# Mutating a nanobody against the sulfurtransferase TusE

The surface this nanobody covers on TusE, a bacterial sulfurtransferase, is a patchwork of helices and loops. One short helix presents leucine, asparagine, tyrosine and glutamate side chains, with proline-bearing turns, a second helix and the protein's C-terminal tail nearby.

Target sequence: MAQLKVGDFSLDLDEDGFIQQPEKWDKNVALALAETEGVNELSEKHWKLVNYLREYYQKFGVAPMIRKVCKDTNMKLNEIYELFPSGPAKGACKVAGLPKPTGCV

Starting nanobody: EVQLVESGGGVVQPGGSLRLSCAASGSIGRIDAMAWYRQAPGKQRELVALIDIDDDDYSADSVKGRFTISRVNAKDTVYLQMNSLRPEDTALYYCYMYYEYGGRAFAYWGQGTLVTVSS

Here is the predicted structure of the unmutated complex.
């Protein structure tokens, strides 16, 4: 089982790098997760997307579909990939501390 | 089950060109994004170019003006035209396709096709 080191503590990661203690997510956890994706700092646009995803998940209990994300944040999908090169699921949702989206691959 | 099959890799001299292609072996439905990633030895995998369902695209700064991503309007085929190749473009190139359906996210990766740029 892989671990994410965040200052003085560690969080468990699943096989795709998603944190297993979502209640412990904070700004420092997000930064540590971003570094595992080659994203060395989180700009205002990064935070806009991360905060949107977390707020949506808190309200509805599921991750938003990507077209909804694009509409509500006024971002194009190519911009989301520019911000998070691993994409909306394994990039943005992971850094946002959401559970791994259900899917097959 | 879906498999992505890349082709078009090979050995080429600096300044040369290659065209990579990738097709899905099954039905994916509506694909939201298609992309090419690459991984050189000792480096992290990086996004090279992406095209979305609305034909908005992105290219990494390192390949802008040299690489062009395109797709066939029919389903499930993406191309990468690679011009003015440099030794630093040597890498394993991976096809990637992403879509969402029924509240689920799906990402598919190819096995990779090797591009070697050397004198």
């Amino acid at each position: 089982m892989a671990q994410l080191k965040v200052g003085d503590f560690s969080l468990d990661l699943d096989e795709d790098g998603f944190i297993q203690q979502p209640e412990k997510w904070d700004k420092n956890v997000a930064l540590a997760l971003a570094e595992t994706e080659g994203v060395n700092e989180l700009s205002e646009k990064h935070w806009k997307l991360v905060n949107y995803l977390r707020e949506y998940y808190q309200k509805f209990g599921v991750a938003p579909m990507i077209r909804k994300v694009c509409k509500d944040t006024n971002m194009k999908l190519n911009e989301i990939y520019e911000l998070f090169p691993s994409g909306p699921a394994k990039g943005a949702c992971k850094v946002a501390g959401l559970p791994k989206p259900t899917g097959c691959v | 089950e879906v498999q992505l099959v890349e082709s078009g890799g090979g050995v080429v001299q600096p300044g040369g060109s290659l065209r990579l292609s990738c097709a899905a072996s099954g039905s994916i439905g509506r694909i939201d994004a298609m992309a090419w990633y690459r991984q050189a030895p000792g480096k992290q995998r990086e996004l090279v170019a992406l095209i979305d369902i609305d034909d908005d695209d992105y290219s990494a700064d390192s390949v802008k003006g040299r690489f062009t991503i395109s797709r066939v309007n029919a389903k499930d085929t993406v191309y990468l035209q690679m011009n003015s190749l440099r030794p630093e473009d040597t890498a394993l190139y991976y096809c990637y396709m992403y879509y969402e359906y029924g509240g689920r996210a799906f990402a598919y990766w190819g096995q990779g096709t090797l591009v070697t740029v050397s004198s």

Every structure here is a computer model, and each verdict on binding comes from a calculated assessment of the interface, with nothing measured. Residues are numbered sequentially along each chain, without an antibody numbering scheme. Each mutant is built from and compared with the reference, meaning the best design so far, which is initially the starting nanobody.

## R30I and Y58L

With R30I in CDR1 and Y58L in CDR2, predicted affinity is about the same. The binder's Arg30 lies against the target's Arg67, an awkward pairing of positive charges, while Ile30 finds no lasting partner. At position 58, tyrosine touches the target's Glu82, and leucine reaches Asn78 and Tyr81 as well. The mutations could each be neutral or could cancel out, and neither is kept.

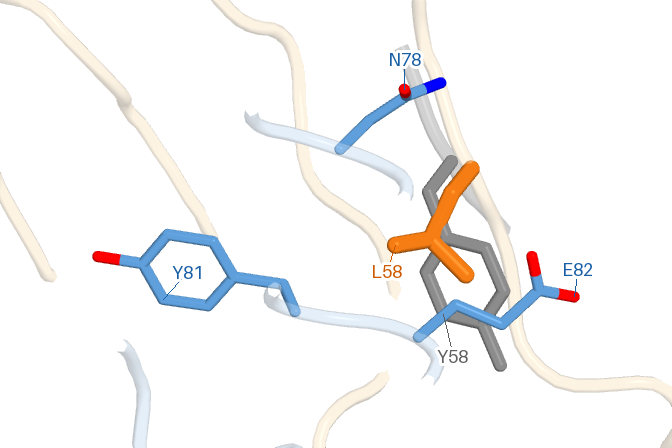
Y58L beside the target's Asn78, Tyr81 and Glu82, with the old side chain in gray, the new one in orange and target residues in blue. Dashes in these pictures mark polar contacts in a single prediction; a bond that most other predictions lack is treated as absent in the text.

## F106Y

Adding a hydroxyl in CDR3 through F106Y leaves predicted binding essentially unchanged. The binder's Phe106 only grazes Gly103 in the target's tail, and tyrosine brushes Cys104 just as lightly. The hydroxyl seems to be tolerated without finding a useful job, and the reference stays.

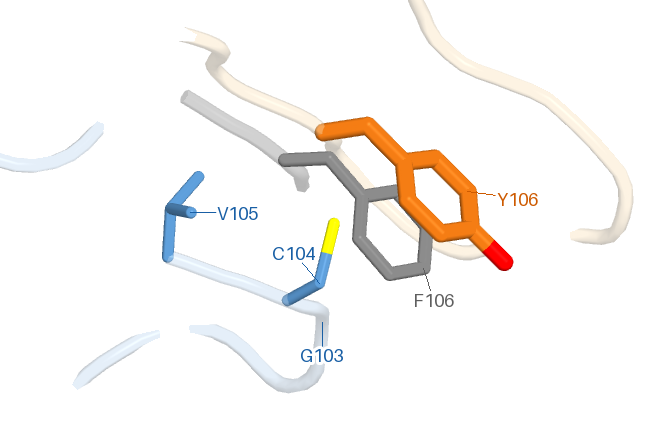
F106Y with the target's Gly103, Cys104 and Val105.

## L50P and D52R

The CDR2 pair L50P and D52R is predicted to bind far worse. In the reference, the binder's Leu50 rests against the target's Asn78 and Tyr81, and Asp52 against Leu77. The mutant cannot be placed reliably on TusE. Proline restricts the backbone and arginine brings bulk and a reversed charge, but this mutant cannot separate their effects.

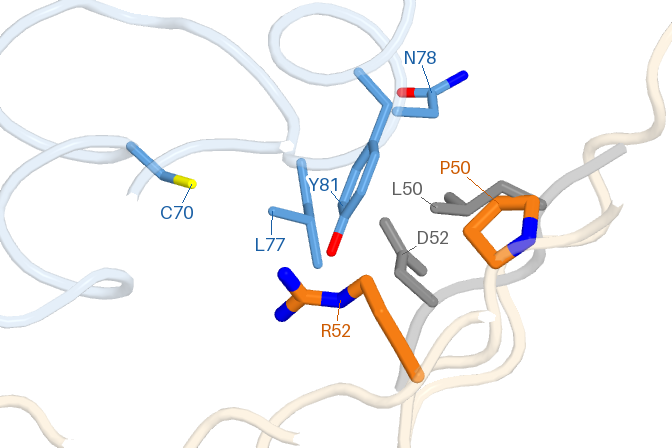
L50P and D52R near the target's Cys70, Leu77, Asn78 and Tyr81.

## A33T

Predicted affinity falls sharply with A33T in CDR1. The binder's Ala33 sits against the target's Tyr81, and the larger threonine touches Leu77 too. Elsewhere, the binder's Gln44 picks up the target's Gly38, and Tyr58 picks up Asn78. However, the binder's Leu47, Leu50 and Asp52 lose their contacts with Pro85, Asn78 and Leu77, respectively. A branched side chain probably crowds a snug spot and unsettles the packing around it.

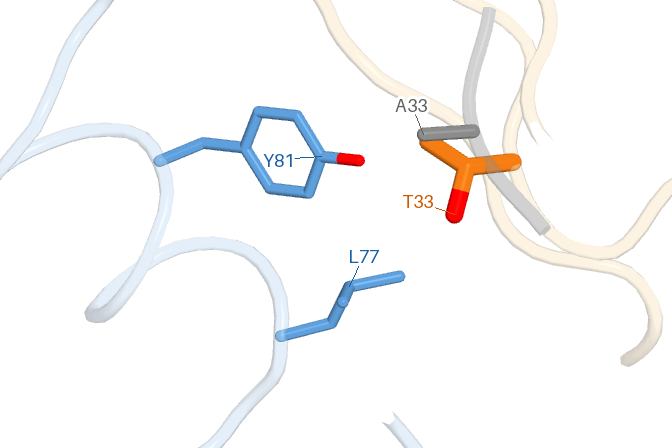
A33T next to the target's Leu77 and Tyr81.

## D32L

D32L, also in CDR1, makes the nanobody much less likely to bind, by the model. The binder's Asp32 only skims the target's Arg67 and Leu77, yet with leucine no dependable arrangement of the complex emerges. Such light contacts do not explain so large an effect, though aspartate may help shape the loop.

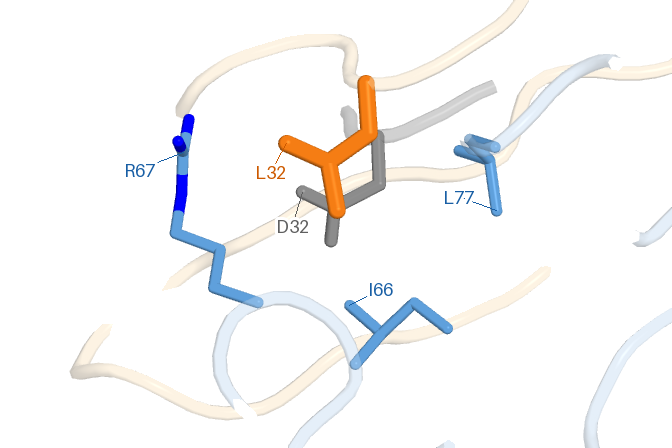
D32L with the target's Ile66, Arg67 and Leu77.

## R30D

Reversing a CDR1 charge with R30D makes no real difference to predicted affinity. The binder's Arg30 presses close to the target's similarly charged Arg67, whereas aspartate hardly reaches it. Removing a repulsion sounds helpful, but it also removes packing, and no salt bridge appears. Together with the isoleucine mutant, this suggests that position 30 contributes little overall. Arg30 stays.

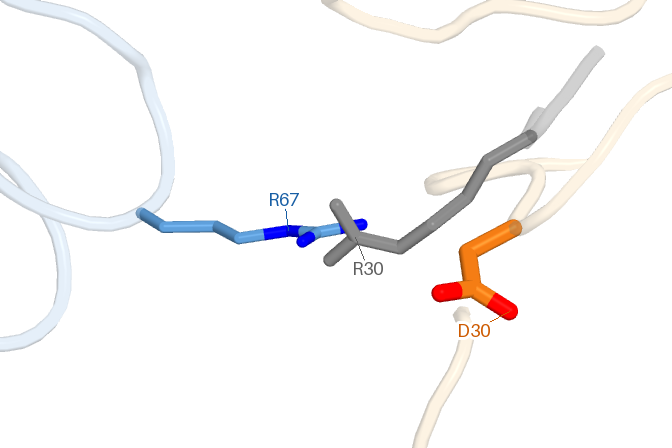
R30D and the target's Arg67.

## D52E

The CDR2 mutant D52E is predicted to bind much worse. The binder's Asp52 nestles against the target's Leu77, but with glutamate the model finds no trustworthy binding position. The charge is the same and the side chain is just one methylene longer, which points to limited room beside this helix.

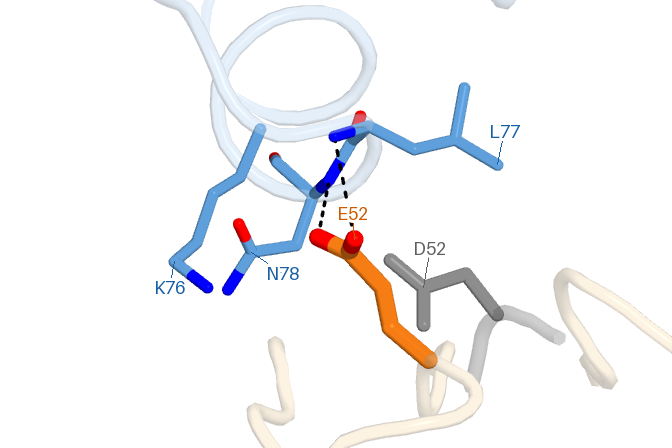
D52E beside the target's Lys76, Leu77 and Asn78.

## Y58R and Y101D

Combining Y58R in CDR2 with Y101D in CDR3 lowers predicted affinity. Locally, the arginine looks attractive. Where the binder's Tyr58 simply leans on the target's Glu82, Arg58 forms a salt bridge with it, and also touches and hydrogen-bonds to Asn78. Binder position 101 has no persistent target contact before or after.

Meanwhile, the binder's Leu47 leaves the target's Pro85, Asp52 leaves Leu77, and the backbone of Asp57 loses its hydrogen bond to Asn78. These losses may outweigh the new polar contacts, though either mutation could be responsible.

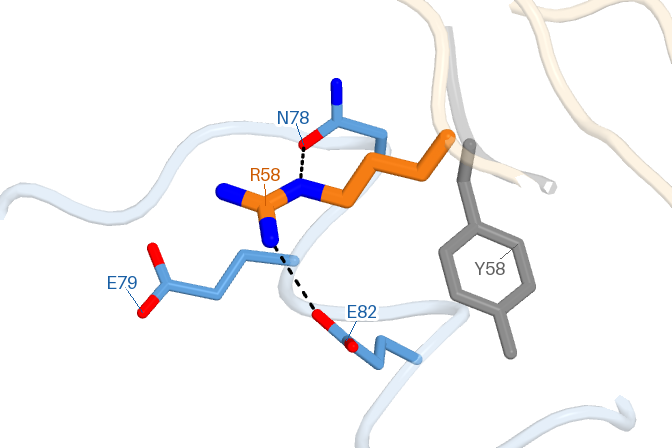
Y58R with the target's Asn78, Glu79 and Glu82.

## L50P

On its own, L50P in CDR2 is far less likely to bind, by the model. The binder's Leu50 normally supplies a nonpolar surface for the target's Asn78 and Tyr81, and the proline mutant has no convincing docked structure. Proline shortens that reach and lacks a backbone NH, so it may damage both the packing and the strand leading into the loop. This mutation alone would be enough to account for the result of its pairing with D52R.

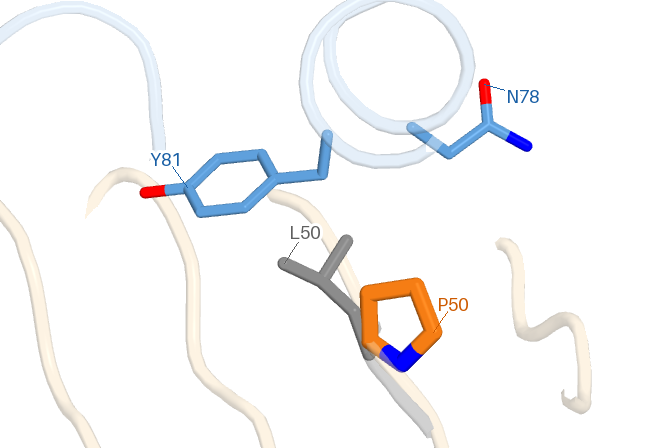
The L50P mutant laid onto the reference pose, with the target's Asn78 and Tyr81.

## D32E

With D32E in CDR1, predicted affinity decreases steeply. The binder's Asp32 has only glancing contact with the target's Arg67 and Leu77, but glutamate, like leucine, leaves the binding position uncertain. Keeping the negative charge is therefore not enough. Aspartate's particular length and polarity may support the loop, although the contacts themselves give no answer.

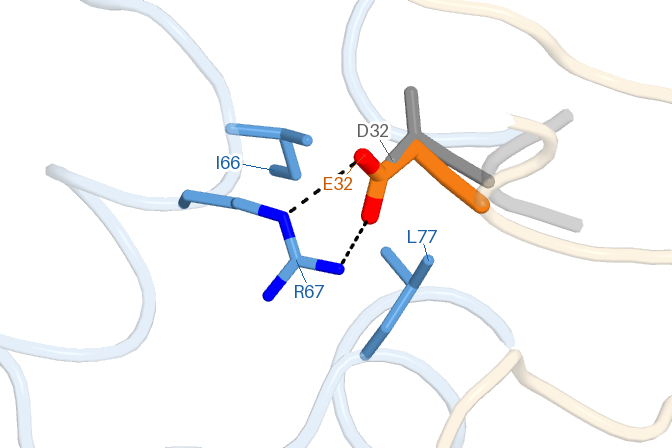
D32E near the target's Ile66, Arg67 and Leu77.

## E100L

E100L in CDR3 gives a mutant whose predicted affinity is far lower. The binder's Glu100 lies along the target's Met65 and Ile66 and hydrogen-bonds to the Ile66 backbone. Leucine might seem a natural match for those greasy neighbors, but the mutant has no credible placement on TusE. Its side chain cannot accept a hydrogen bond, so it probably gives up an important anchor.

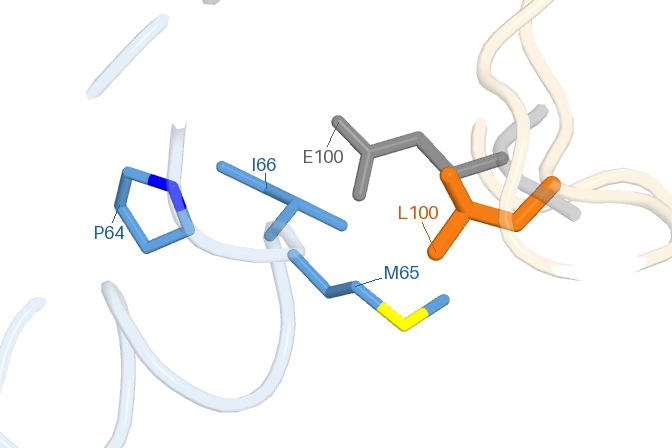
The E100L mutant overlaid on the reference pose, beside the target's Pro64, Met65 and Ile66.

## Y96W

The nanobody carrying Y96W, at the base of CDR3, is predicted to bind worse. The binder's Tyr96 both touches and hydrogen-bonds to the target's Tyr81. Tryptophan holds no stable target contact, and the whole binder shifts.

In the new position, the binder's Tyr58 meets the target's Tyr81, Tyr98 meets Val105, and the Glu100 backbone hydrogen-bonds to Arg67. The binder's Tyr37 loses its hydrogen bond to the target's Pro85 backbone, while Leu47 parts from Pro85 and Leu50 from Asn78. The wider ring, lacking a hydroxyl, apparently cannot reproduce tyrosine's fit.

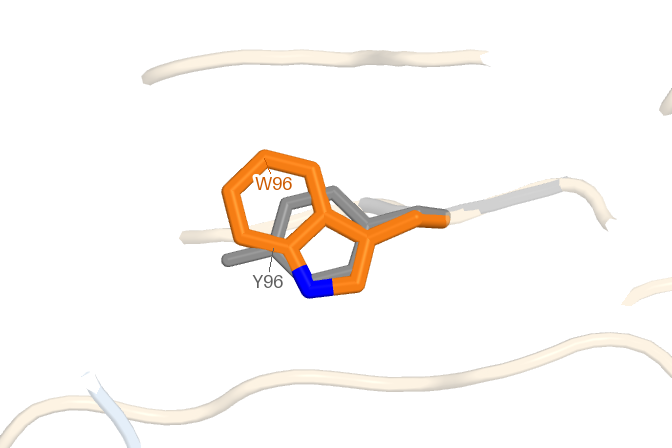
Y96W with the old binder laid onto the new pose, where no target residue is close enough to be drawn.

## F106L

Predicted binding becomes much weaker with F106L in CDR3. The binder's Phe106 makes only faint contact with the target's Gly103, yet the leucine mutant cannot be docked with any certainty. That contact explains little. Since tyrosine is tolerated here, an aromatic ring may be needed to hold CDR3 in shape.

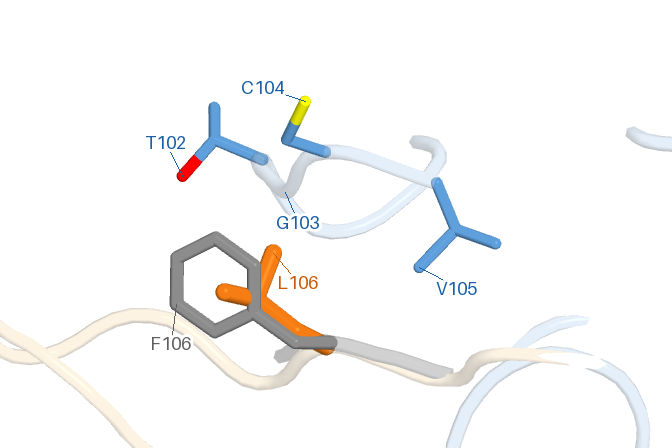
The F106L mutant superimposed on the reference pose, with the target's Thr102, Gly103, Cys104 and Val105.

## D52T and D56N

Together, the CDR2 mutations D52T and D56N increase predicted affinity. The binder's Asp52 touches the target's Leu77, and threonine keeps that contact while adding Asn78. The binder's Asp56 rests against the target's Lys76 in a salt bridge, which asparagine gives up to settle against Asn78.

Compact, neutral polar groups may suit the uncharged Leu77 and Asn78 better than carboxylates do, and threonine avoids the length of the glutamate and arginine tried at position 52. Neither mutation is tested alone, so the gain belongs to the pair. This mutant becomes the reference.

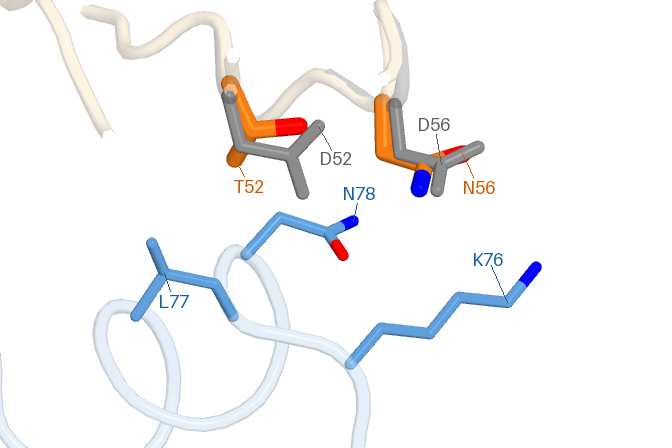
D52T and D56N beside the target's Lys76, Leu77 and Asn78.

## A105V

Added to the new reference, A105V in CDR3 is predicted to bind better. The binder's Ala105 forms backbone-to-backbone hydrogen bonds with Thr102 and Cys104 in the target's tail. Valine preserves these and adds side-chain contact with the target's Pro101 and Val105, while the binder's Phe106 now rests against Cys104.

Valine favors an extended backbone and offers more nonpolar surface, so it plausibly steadies the pairing while filling space beside it. The mutation joins D52T and D56N in the reference.

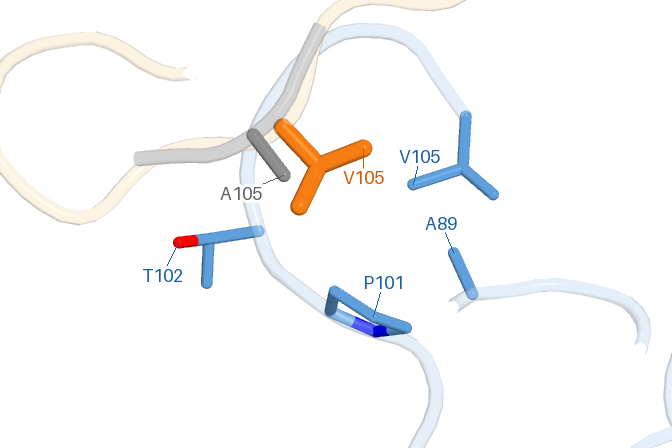
A105V among the target's Ala89, Pro101, Thr102 and Val105.

## A107E

A107E in CDR3 brings a large drop in predicted affinity. The binder's Ala107 makes a backbone-to-backbone hydrogen bond with the target's Cys104. Glutamate loses it and only brushes Cys104 and Val105, and the binder's Phe106 loses its contact with Cys104 too. A long, charged side chain seems to disturb the close approach to the tail, so Ala107 stays.

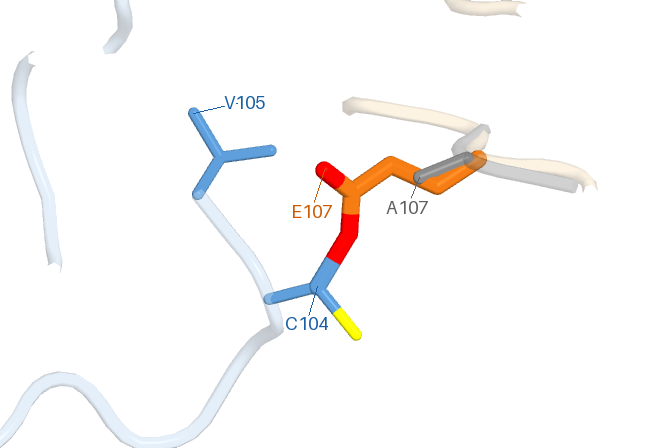
A107E with the old binder laid onto the new pose, showing the target's Cys104 and Val105.

## The resulting nanobody

The best design overall carries D52T, D56N and A105V. It is predicted to bind far better than the starting nanobody, and its interface is modelled with confidence.

Final sequence: EVQLVESGGGVVQPGGSLRLSCAASGSIGRIDAMAWYRQAPGKQRELVALITIDDNDYSADSVKGRFTISRVNAKDTVYLQMNSLRPEDTALYYCYMYYEYGGRVFAYWGQGTLVTVSS

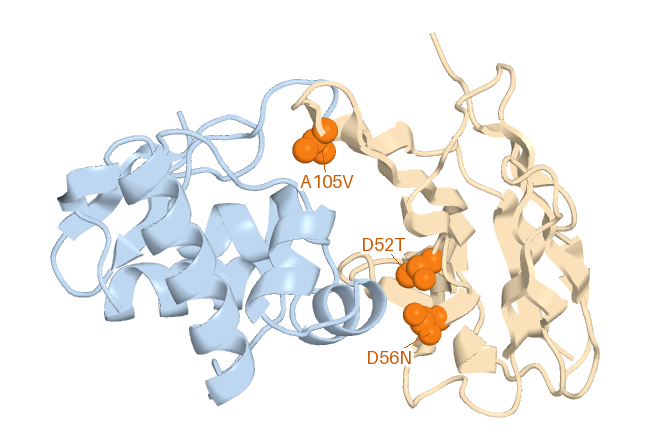
The whole final complex, with the target in pale blue, the binder in pale orange and the side chains that differ from the start as orange spheres.

## What TusE wants from a binder

The predictions favor a close fit around the target's Tyr81, made by the binder's small Ala33, nonpolar Leu47 and Leu50, and hydrogen-bonding Tyr96. The framework's Tyr37 and Leu47 hold the target's Pro85, while the binder's Tyr58 and Tyr98 cover Glu82 and Pro88. Beside the target's Leu77 and Asn78, the compact, neutral pair Thr52 and Asn56 is preferred, even at the cost of a salt bridge.

In CDR3, the models favor Glu100 as a hydrogen-bond acceptor for the target's Ile66 backbone. They also favor backbone pairing with the target's tail, supported by valine at binder position 105, an aromatic ring at 106 and alanine at 107. Asp32 is worth keeping despite its light contacts, while position 30 appears forgiving.

The changes the predictions discourage are extra bulk at binder positions 33 and 96, proline at 50, long side chains at 52, leucine or glutamate at 32, leucine at 100 or 106, and glutamate at 107. On this surface, new contacts look most useful when the surrounding packing and backbone hydrogen bonds stay in place.